# Tuning a minibinder against the ATP synthase beta chain

The target is the ATP synthase beta chain from Pseudomonadota: MATGKIVEIIGAVVDVEFPQDSVPQVYDALHVDAKENGTLVLEVQQQLGGGVVRGIAMGSSEGLRRGLSVENTGRPIEVPVGTATLGRIMNVLGHPIDECGEIGEQERYAIHRAAPSYEDQSNTTEMLETGVKVIDLICPFAKGGKIGLFGGAGVGKTVNMMELINNIAIQHSGLSVFAGVGERTREGNDFYFEMQEAGVVNVEKPEESKVAMVYGQMNEPPGNRLRVALTGLTIAEKFRDEGRDVLLFIDNIYRYTCGYGSISCLAVCHQR

The starting binder, our first template, is: QHISEKVLEVILELQEEMEEEVEELEEEGDDGEYIIIVLVPVEPIPNGRIVTVKMYLVRIETGEVVREKTTIIRE

Computed backbone of the complex, before any changes:
Amino acid sequence: MATGKIVEIIGAVVDVEFPQDSVPQVYDALHVDAKENGTLVLEVQQQLGGGVVRGIAMGSSEGLRRGLSVENTGRPIEVPVGTATLGRIMNVLGHPIDECGEIGEQERYAIHRAAPSYEDQSNTTEMLETGVKVIDLICPFAKGGKIGLFGGAGVGKTVNMMELINNIAIQHSGLSVFAGVGERTREGNDFYFEMQEAGVVNVEKPEESKVAMVYGQMNEPPGNRLRVALTGLTIAEKFRDEGRDVLLFIDNIYRYTCGYGSISCLAVCHQR
Amino acid sequence: QHISEKVLEVILELQEEMEEEVEELEEEGDDGEYIIIVLVPVEPIPNGRIVTVKMYLVRIETGEVVREKTTIIRE
């Protein structure tokens, strides 16, 4: 792996110099050994020229200094996918934050991926009923032929997002992926416990769960909403590729809790 | 039917705009409840694909579409 050195630090923005023949690509994940603080992940946002790249720290940059060694992984951030993610709460890097142990996953996907080729696409269409009466009456999902997102501005108070997740899981043998902001918040904890009470999350047998959850942190750098969504989408697309119907929720409950949360859902259907 | 990062960025940007419009409705005294519905039809073409992001703000009680946004992305 190529190695560089930190040349500038301004808050979460970290500039790193690499040899000219090994300059990282935009979105490459860089690893910094912050010594007693462990490994910090940077995501390359920009090449500045002269072998220097600008990255954003995916955690605290406290304790970093110029001259620290930086390793280029040569690929984007990769997250666990598949059944091992069910019932788990992960951060944007795919690390568990639910205190239920490590995620035992053999497969990891990059969160930044190229669009599929023409020959790999499918035009299969089936109706997907959501179980939420107003949605089913006015904007039905199409399985396999379209990808639909559902979200609710101002919804978090009265519409039971849990009911939608549960109905998709029960009625269609489908799965859900929730990508929201709420790590270590009351609303995020309440949502997690509500999922457990409804049986959508099974802590003792996570593989029987109907949802995988990705939470962001309150003090994240700019672009956190995109990263949470990319991680959620990556997980959802793997389940779709394995033949499951998947509903992806993209929500920022914490940002709008003082008034309303917003909920977006995406029907990620089996490709035929 | 992979949703690319570029498409997802557009979706998130439109969602933020739609959320701002809901805030305007609330400031005007509207106590309605809304849901954002996004459809992302993808049409393959020989050298790529055409991705359309259609976003609707729907009043839950009536089913009325009160706002609509559409963006077309060629990939």
């Amino acid at each position: 792996m190529a190695t560089g050195k930190i040349v500038e630090i301004i808050g979460a923005v970290v500039d790193v110099e690499f040899p000219q023949d090994s300059v990282p690509q935009v979105y490459d994940a860089l690893h910094v050994d912050a010594k007693e603080n462990g490994t910090l992940v940077l995501e390359v946002q920009q090449q500045l020229g002269g072998g220097v790249v600008r990255g954003i720290a995916m955690g605290s940059s406290e304790g970093l200094r110029r001259g620290l060694s930086v390793e280029n992984t040569g690929r984007p951030i990769e997250v666990p996918v598949g059944t091992a993610t069910l019932g788990r709460i992960m951060n944007v890097l795919g690390h568990p934050i639910d205190e239920c142990g490590e995620i035992g996953e053999q497969e990891r996907y990059a969160i930044h991926r190229a669009a599929p080729s023409y020959e790999d696409q499918s035009n299969t269409t089936e109706m997907l009923e959501t179980g939420v009466k107003v949605i089913d009456l006015i904007c039905p999902f199409a399985k396999g032929g379209k990808i639909g997102l559902f979200g609710g501005a101002g919804v978090g108070k009265t519409v039971n997002m849990m009911e939608l997740i549960n109905n998709i899981a029960i009625q269609h043998s489908g799965l859900s992926v929730f990508a929201g902001v709420g790590e270590r918040t009351r609303e995020g904890n309440d949502f997690y416990f509500e999922m457990q009470e409804a049986g959508v999350v099974n802590v003792e047998k996570p593989e029987e769960s109907k949802v995988a959850m990705v939470y962001g942190q309150m003090n994240e750098p700019p672009g956190n909403r995109l990263r949470v969504a990319l991680t959620g989408l990556t997980i959802a697309e793997k389940f779709r590729d394995e033949g499951r119907d998947v509903l992806l929720f993209i929500d920022n409950i914490y940002r709008y809790t003082c008034g309303y949360g917003s909920i977006s859902c995406l029907a990620v259907c089996h490709q035929r | 039917q992979h949703i690319s990062e570029k498409v997802l960025e557009v979706i998130l940007e439109l969602q933020e705009e739609m959320e701002e419009e809901v805030e305007e409705l609330e400031e005007e005294g509207d106590d309605g409840e809304y849901i954002i519905i996004v459809l992302v039809p993808v049409e393959p073409i020989p050298n790529g694909r055409i991705v359309t992001v259609k976003m609707y703000l729907v009043r839950i009680e009536t089913g009325e579409v009160v706002r609509e946004k559409t963006t077309i992305i060629r990939e």

Every structure and binding verdict here comes from computation, not experiment.

## Round 1: Y34I and I36D

On the binder's first strand, Y34 grazes target G152, A153 and V155, while I36 packs against target G151 and A153 and pairs backbones with G151. Would these mutations hurt binding?

Result: No, predicted binding holds steady, and the template stays. Both new residues make only glancing contacts, so the original ones seem dispensable in this pose.

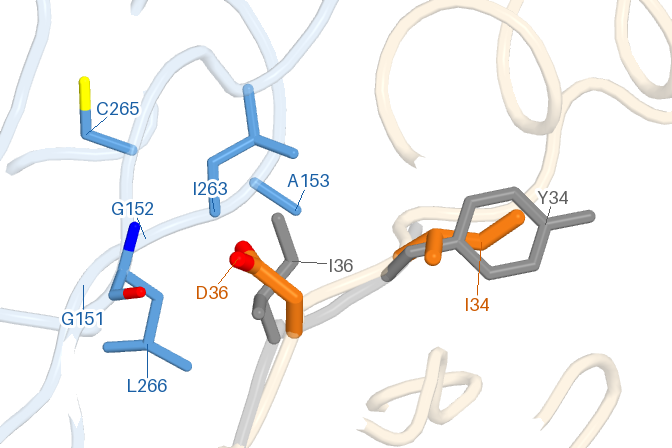
Y34I and I36D near target G151, A153 and I263, with old side chains gray, new ones orange and target residues blue. Throughout, dashed lines are the polar contacts of just the one model drawn; the text counts only contacts that most of the models share.

## Round 2: E5L and E26L

In the binder's helix, E5 hydrogen-bonds to target Y27 and H112 and touches L230; E26 has no steady partner. Does this pair make a better binder?

Result: No, it is predicted to be on par, so we keep the template. L5 rests on target L226 and L230, and L26 brushes G261. Nonpolar packing may offset the lost hydrogen bonds.

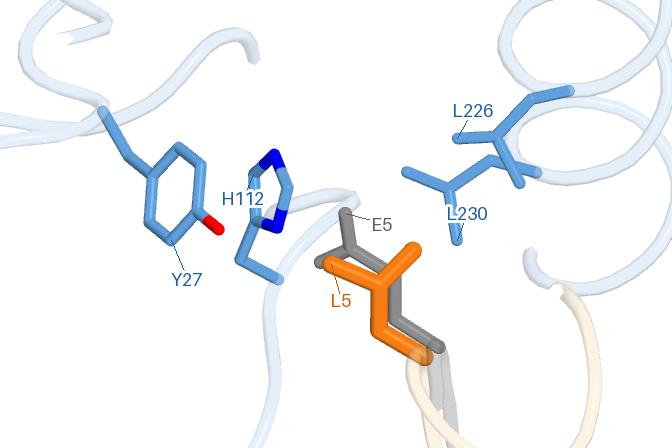
E5L beside target Y27, H112, L226 and L230.

## Round 3: Y34T and R49D

Binder Y34 skims target G152, A153 and V155, and R49, on the third strand, skims A115, P116 and Q121. Is this variant worse at binding?

Result: No, it is computed to be equivalent and is not kept. The pose shifts, T34 stays in light contact and D49 has no steady partner. Neither original side chain appears essential.

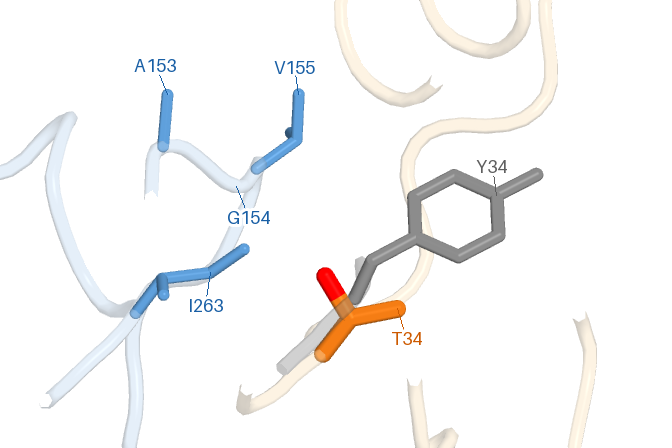
Y34T near target A153, G154, V155 and I263.

## Round 4: I3W and I11V

Binder I3, in the opening loop, packs against target I147 and L233, and its backbone bonds to E237. Helix residue I11 touches target L149. True or false: these mutations boost affinity.

Result: False; predicted affinity falls, and the template stands. No reliable binding pose emerges. Tryptophan may be too bulky, or the shorter valine may weaken packing.

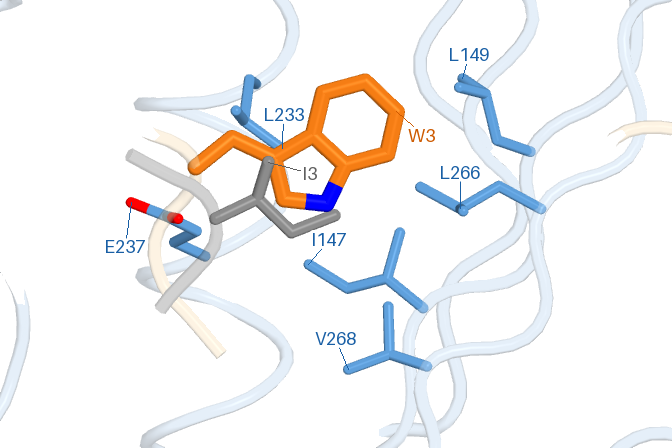
I3W among target I147, L233 and E237.

## Round 5: I3K and L8Q

Binder I3 lies against target I147 and L233, and helix residue L8 against target L226, A229 and L230. Would binding suffer with both replaced?

Result: Yes, it is predicted to suffer, and the variant is dropped. Its placement is uncertain. Putting polar groups on this oily surface probably costs hydration without repaying it, though either mutation could be responsible.

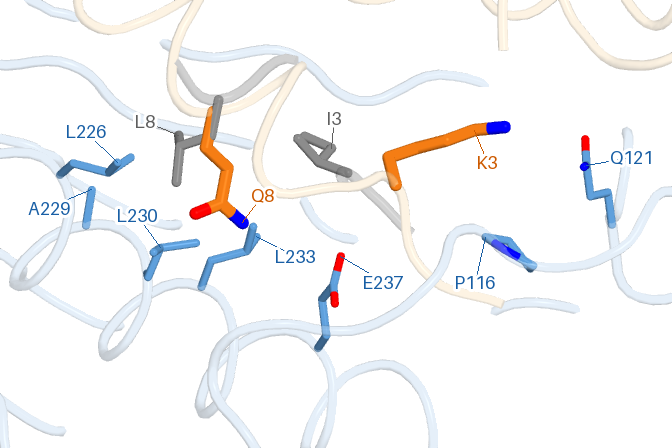
I3K and L8Q, overlaid on the template's pose, near target L226, L230 and L233.

## Round 6: E26D

Binder E26 has no consistent target contact. Does shortening it give a better binder?

Result: No, the two are predicted to be level, so the template remains. D26 keeps the charge and likewise finds no partner.

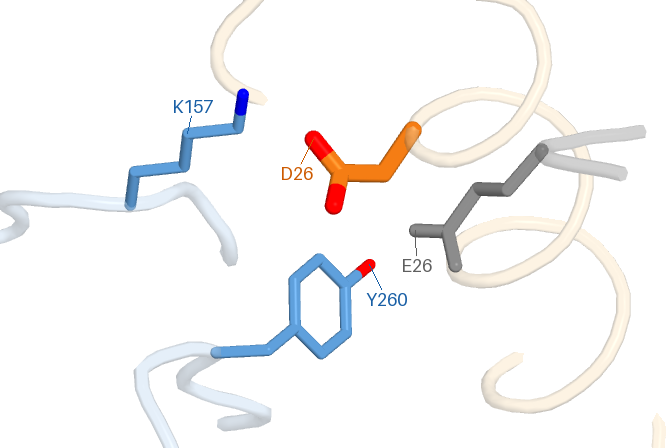
E26D with target K157 and Y260.

## Round 7: E9L and I36V

Binder E9, in the helix, leans on target L226, and I36 holds target G151 and A153. Is this variant a weaker binder?

Result: No, modelled binding is equivalent, and we leave the template alone. L9 still touches target L226, suggesting that contact needs only side-chain carbons. The pose moves, leaving V36 loosely against target L149 to G151.

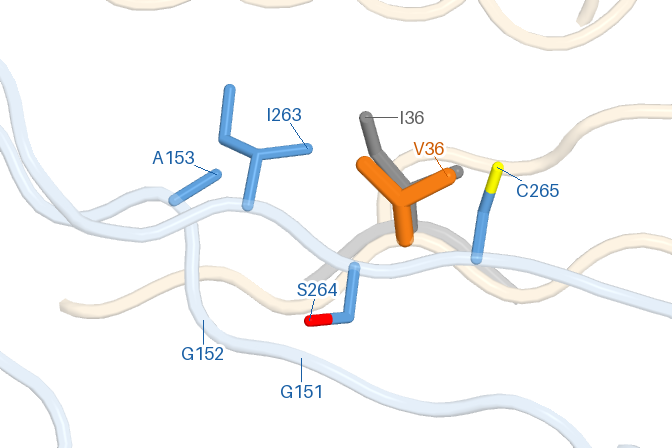
I36V near target G151, A153 and I263 to C265.

## Round 8: H2F and V38A

Binder H2, in the opening loop, hydrogen-bonds to target R113 and E237 and touches P116. Strand residue V38 pairs backbones with target L149. True or false: these mutations raise affinity.

Result: False; predicted affinity stays level, and neither is kept. F2 settles against target K146, R240 and Q271, while A38 pairs with F150. The binder seems to trade one set of contacts for another.

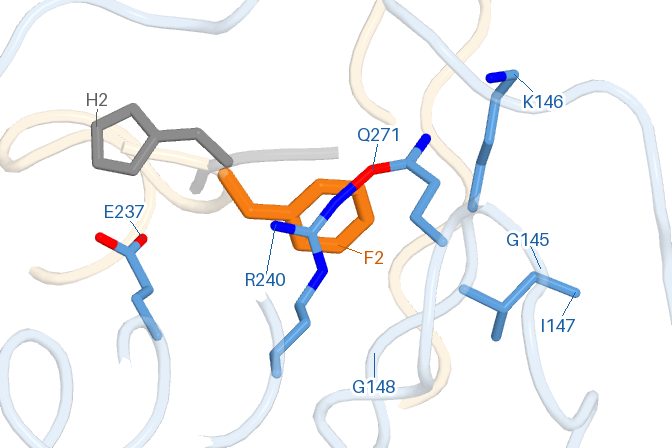
H2F near target K146, E237, R240 and Q271.

## Round 9: I35F and L39M

On the first strand, binder I35 touches target G151 and G152, and L39 touches target C139. Would these swaps harm binding?

Result: No, it is expected to hold, and the template is unchanged. F35 reaches target I135, and M39 grazes V268. Both remain hydrophobic, which may explain the tolerance.

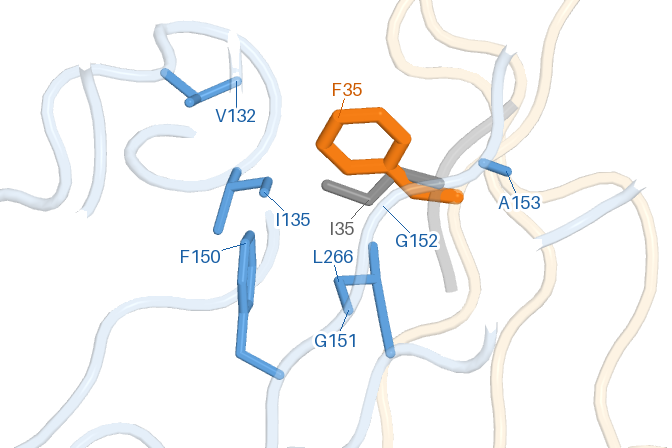
I35F near target I135, G151 and G152.

## Round 10: Q1G and V38T

Binder Q1 bonds through its backbone to target R240, and V38 packs and pairs with target L149. Is this version a better binder?

Result: Yes, it is predicted to bind better and becomes the template. The pose shifts, and both new residues make only faint contact. Binder L12 and Q15 now engage target I250, while Q15 and E16 release R225. The gain may come from this repositioning, but neither mutation can be credited alone.

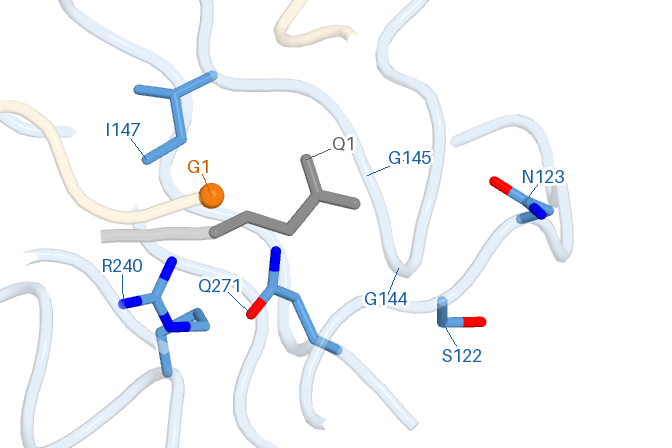
Q1G near target R240 and Q271.

## Round 11: E33Q and V42I

In this template, binder loop residue E33 has no steady partner, and V42, on the second strand, brushes target Q121. Is this variant worse at binding?

Result: No, it is predicted to be far better, and both mutations carry forward. Q33 hydrogen-bonds to target N160 and the V155 backbone, and the I42 backbone bonds to target S122. In the shifted pose, binder V22 and E26 meet target G261, and Y34 pairs backbones with target I263. Unlike glutamate, glutamine can donate hydrogen bonds, which may help, though I42 could contribute too.

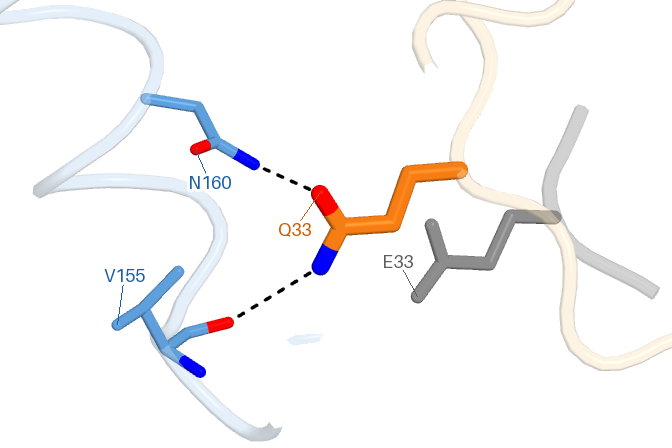
E33Q with target V155 and N160.

## Round 12: L8Y and P44A

Binder L8 nestles against target L226, A229 and L230, and P44, on the second strand, rests on target Q121. True or false: these mutations strengthen binding.

Result: False; predicted affinity drops sharply, so the template stays. No dependable pose is found. Tyrosine may overcrowd the patch that leucine fits, although losing proline's rigidity could also matter.

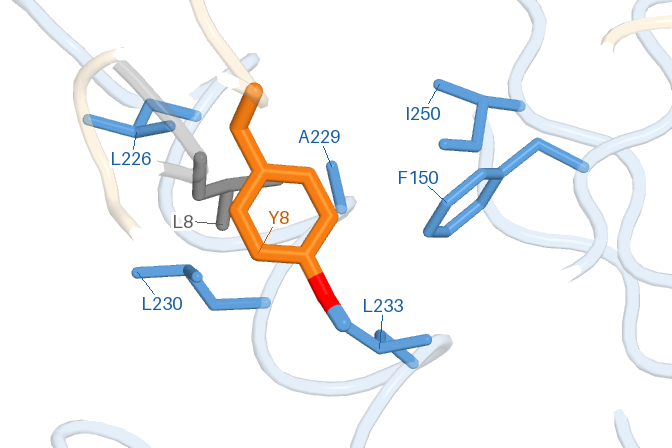
L8Y among target L226, A229, L230 and L233.

## Round 13: E5T

Binder E5 hydrogen-bonds to target Y27 and H112 and packs against both, plus L226 and L230. Would threonine here hurt binding?

Result: No, predicted binding improves, giving a new template. T5 keeps the bond to target H112, packs against Y27 and L230, and adds two bonds to the R113 backbone. Binder H2 exchanges its bonds to target R113 and E237 for one to A114, and binder E23 forms a salt bridge with target R255. A short, polar side chain probably allows a closer approach while retaining hydrogen bonding, which leucine could not offer.

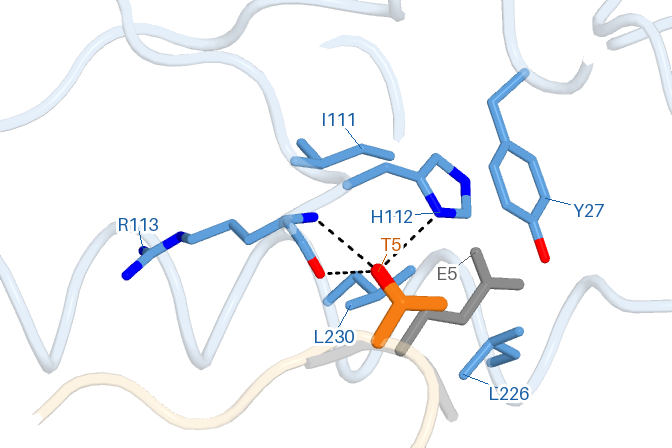
E5T beside target Y27, H112, R113 and L230.

## Round 14: P44G and G63I

Binder P44 sits on target Q121, and loop residue G63 has no stable contact. Does this pair make a better binder?

Result: No, it is predicted to be poorer and is set aside. The pose shifts: I63 gains target V134 and I138, but G44 only skims Q121 and binder I60 leaves target F150. Glycine may loosen the strand, or isoleucine may strain the loop.

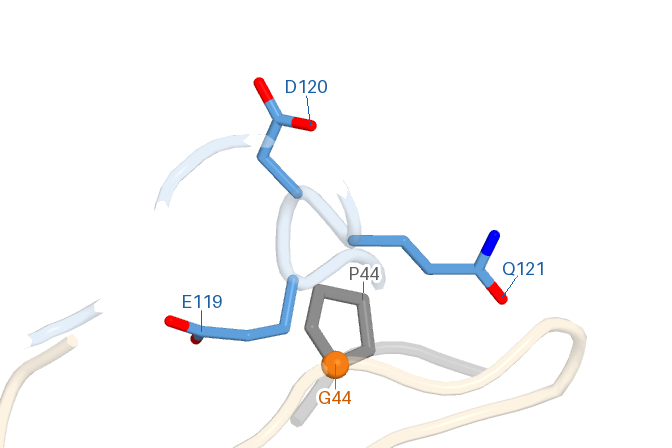
P44G near target E119, D120 and Q121.

## What this target wants

The best design, from round 13, carries Q1G, E5T, E33Q, V38T and V42I and is predicted to bind far better than the start: GHISTKVLEVILELQEEMEEEVEELEEEGDDGQYIIITLVPIEPIPNGRIVTVKMYLVRIETGEVVREKTTIIRE

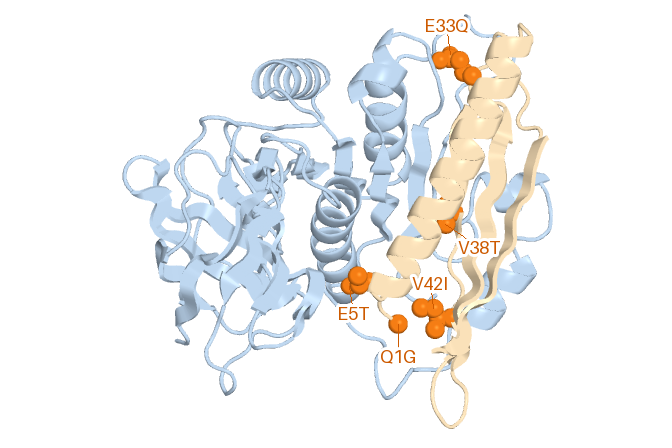
The final complex, with the target pale blue, the binder pale orange and mutated side chains as orange spheres.

The predictions favor medium-sized aliphatic residues at binder positions 3, 8 and 12, covering target L226, A229, L230 and L233. They favor threonine at binder position 5, beside target H112 and R113. Further along the helix, binder Q15 bonds to target I250 and S264, while acidic E19 and E23 meet the target's arginines, E19 reaching R225 and both reaching R255.

Binder positions 34, 36 and 38 pair with the target's I263 to A267 strand through their backbones, and accepted several side chains in earlier poses. Q33 and I42 arrived with the largest predicted gain, though their own contacts are not prominent in the final model.

The predictions argue against bulky aromatic or polar replacements at binder positions 3 and 8, and against removing binder P44. Each warning comes from paired mutations, so the individual blame remains uncertain.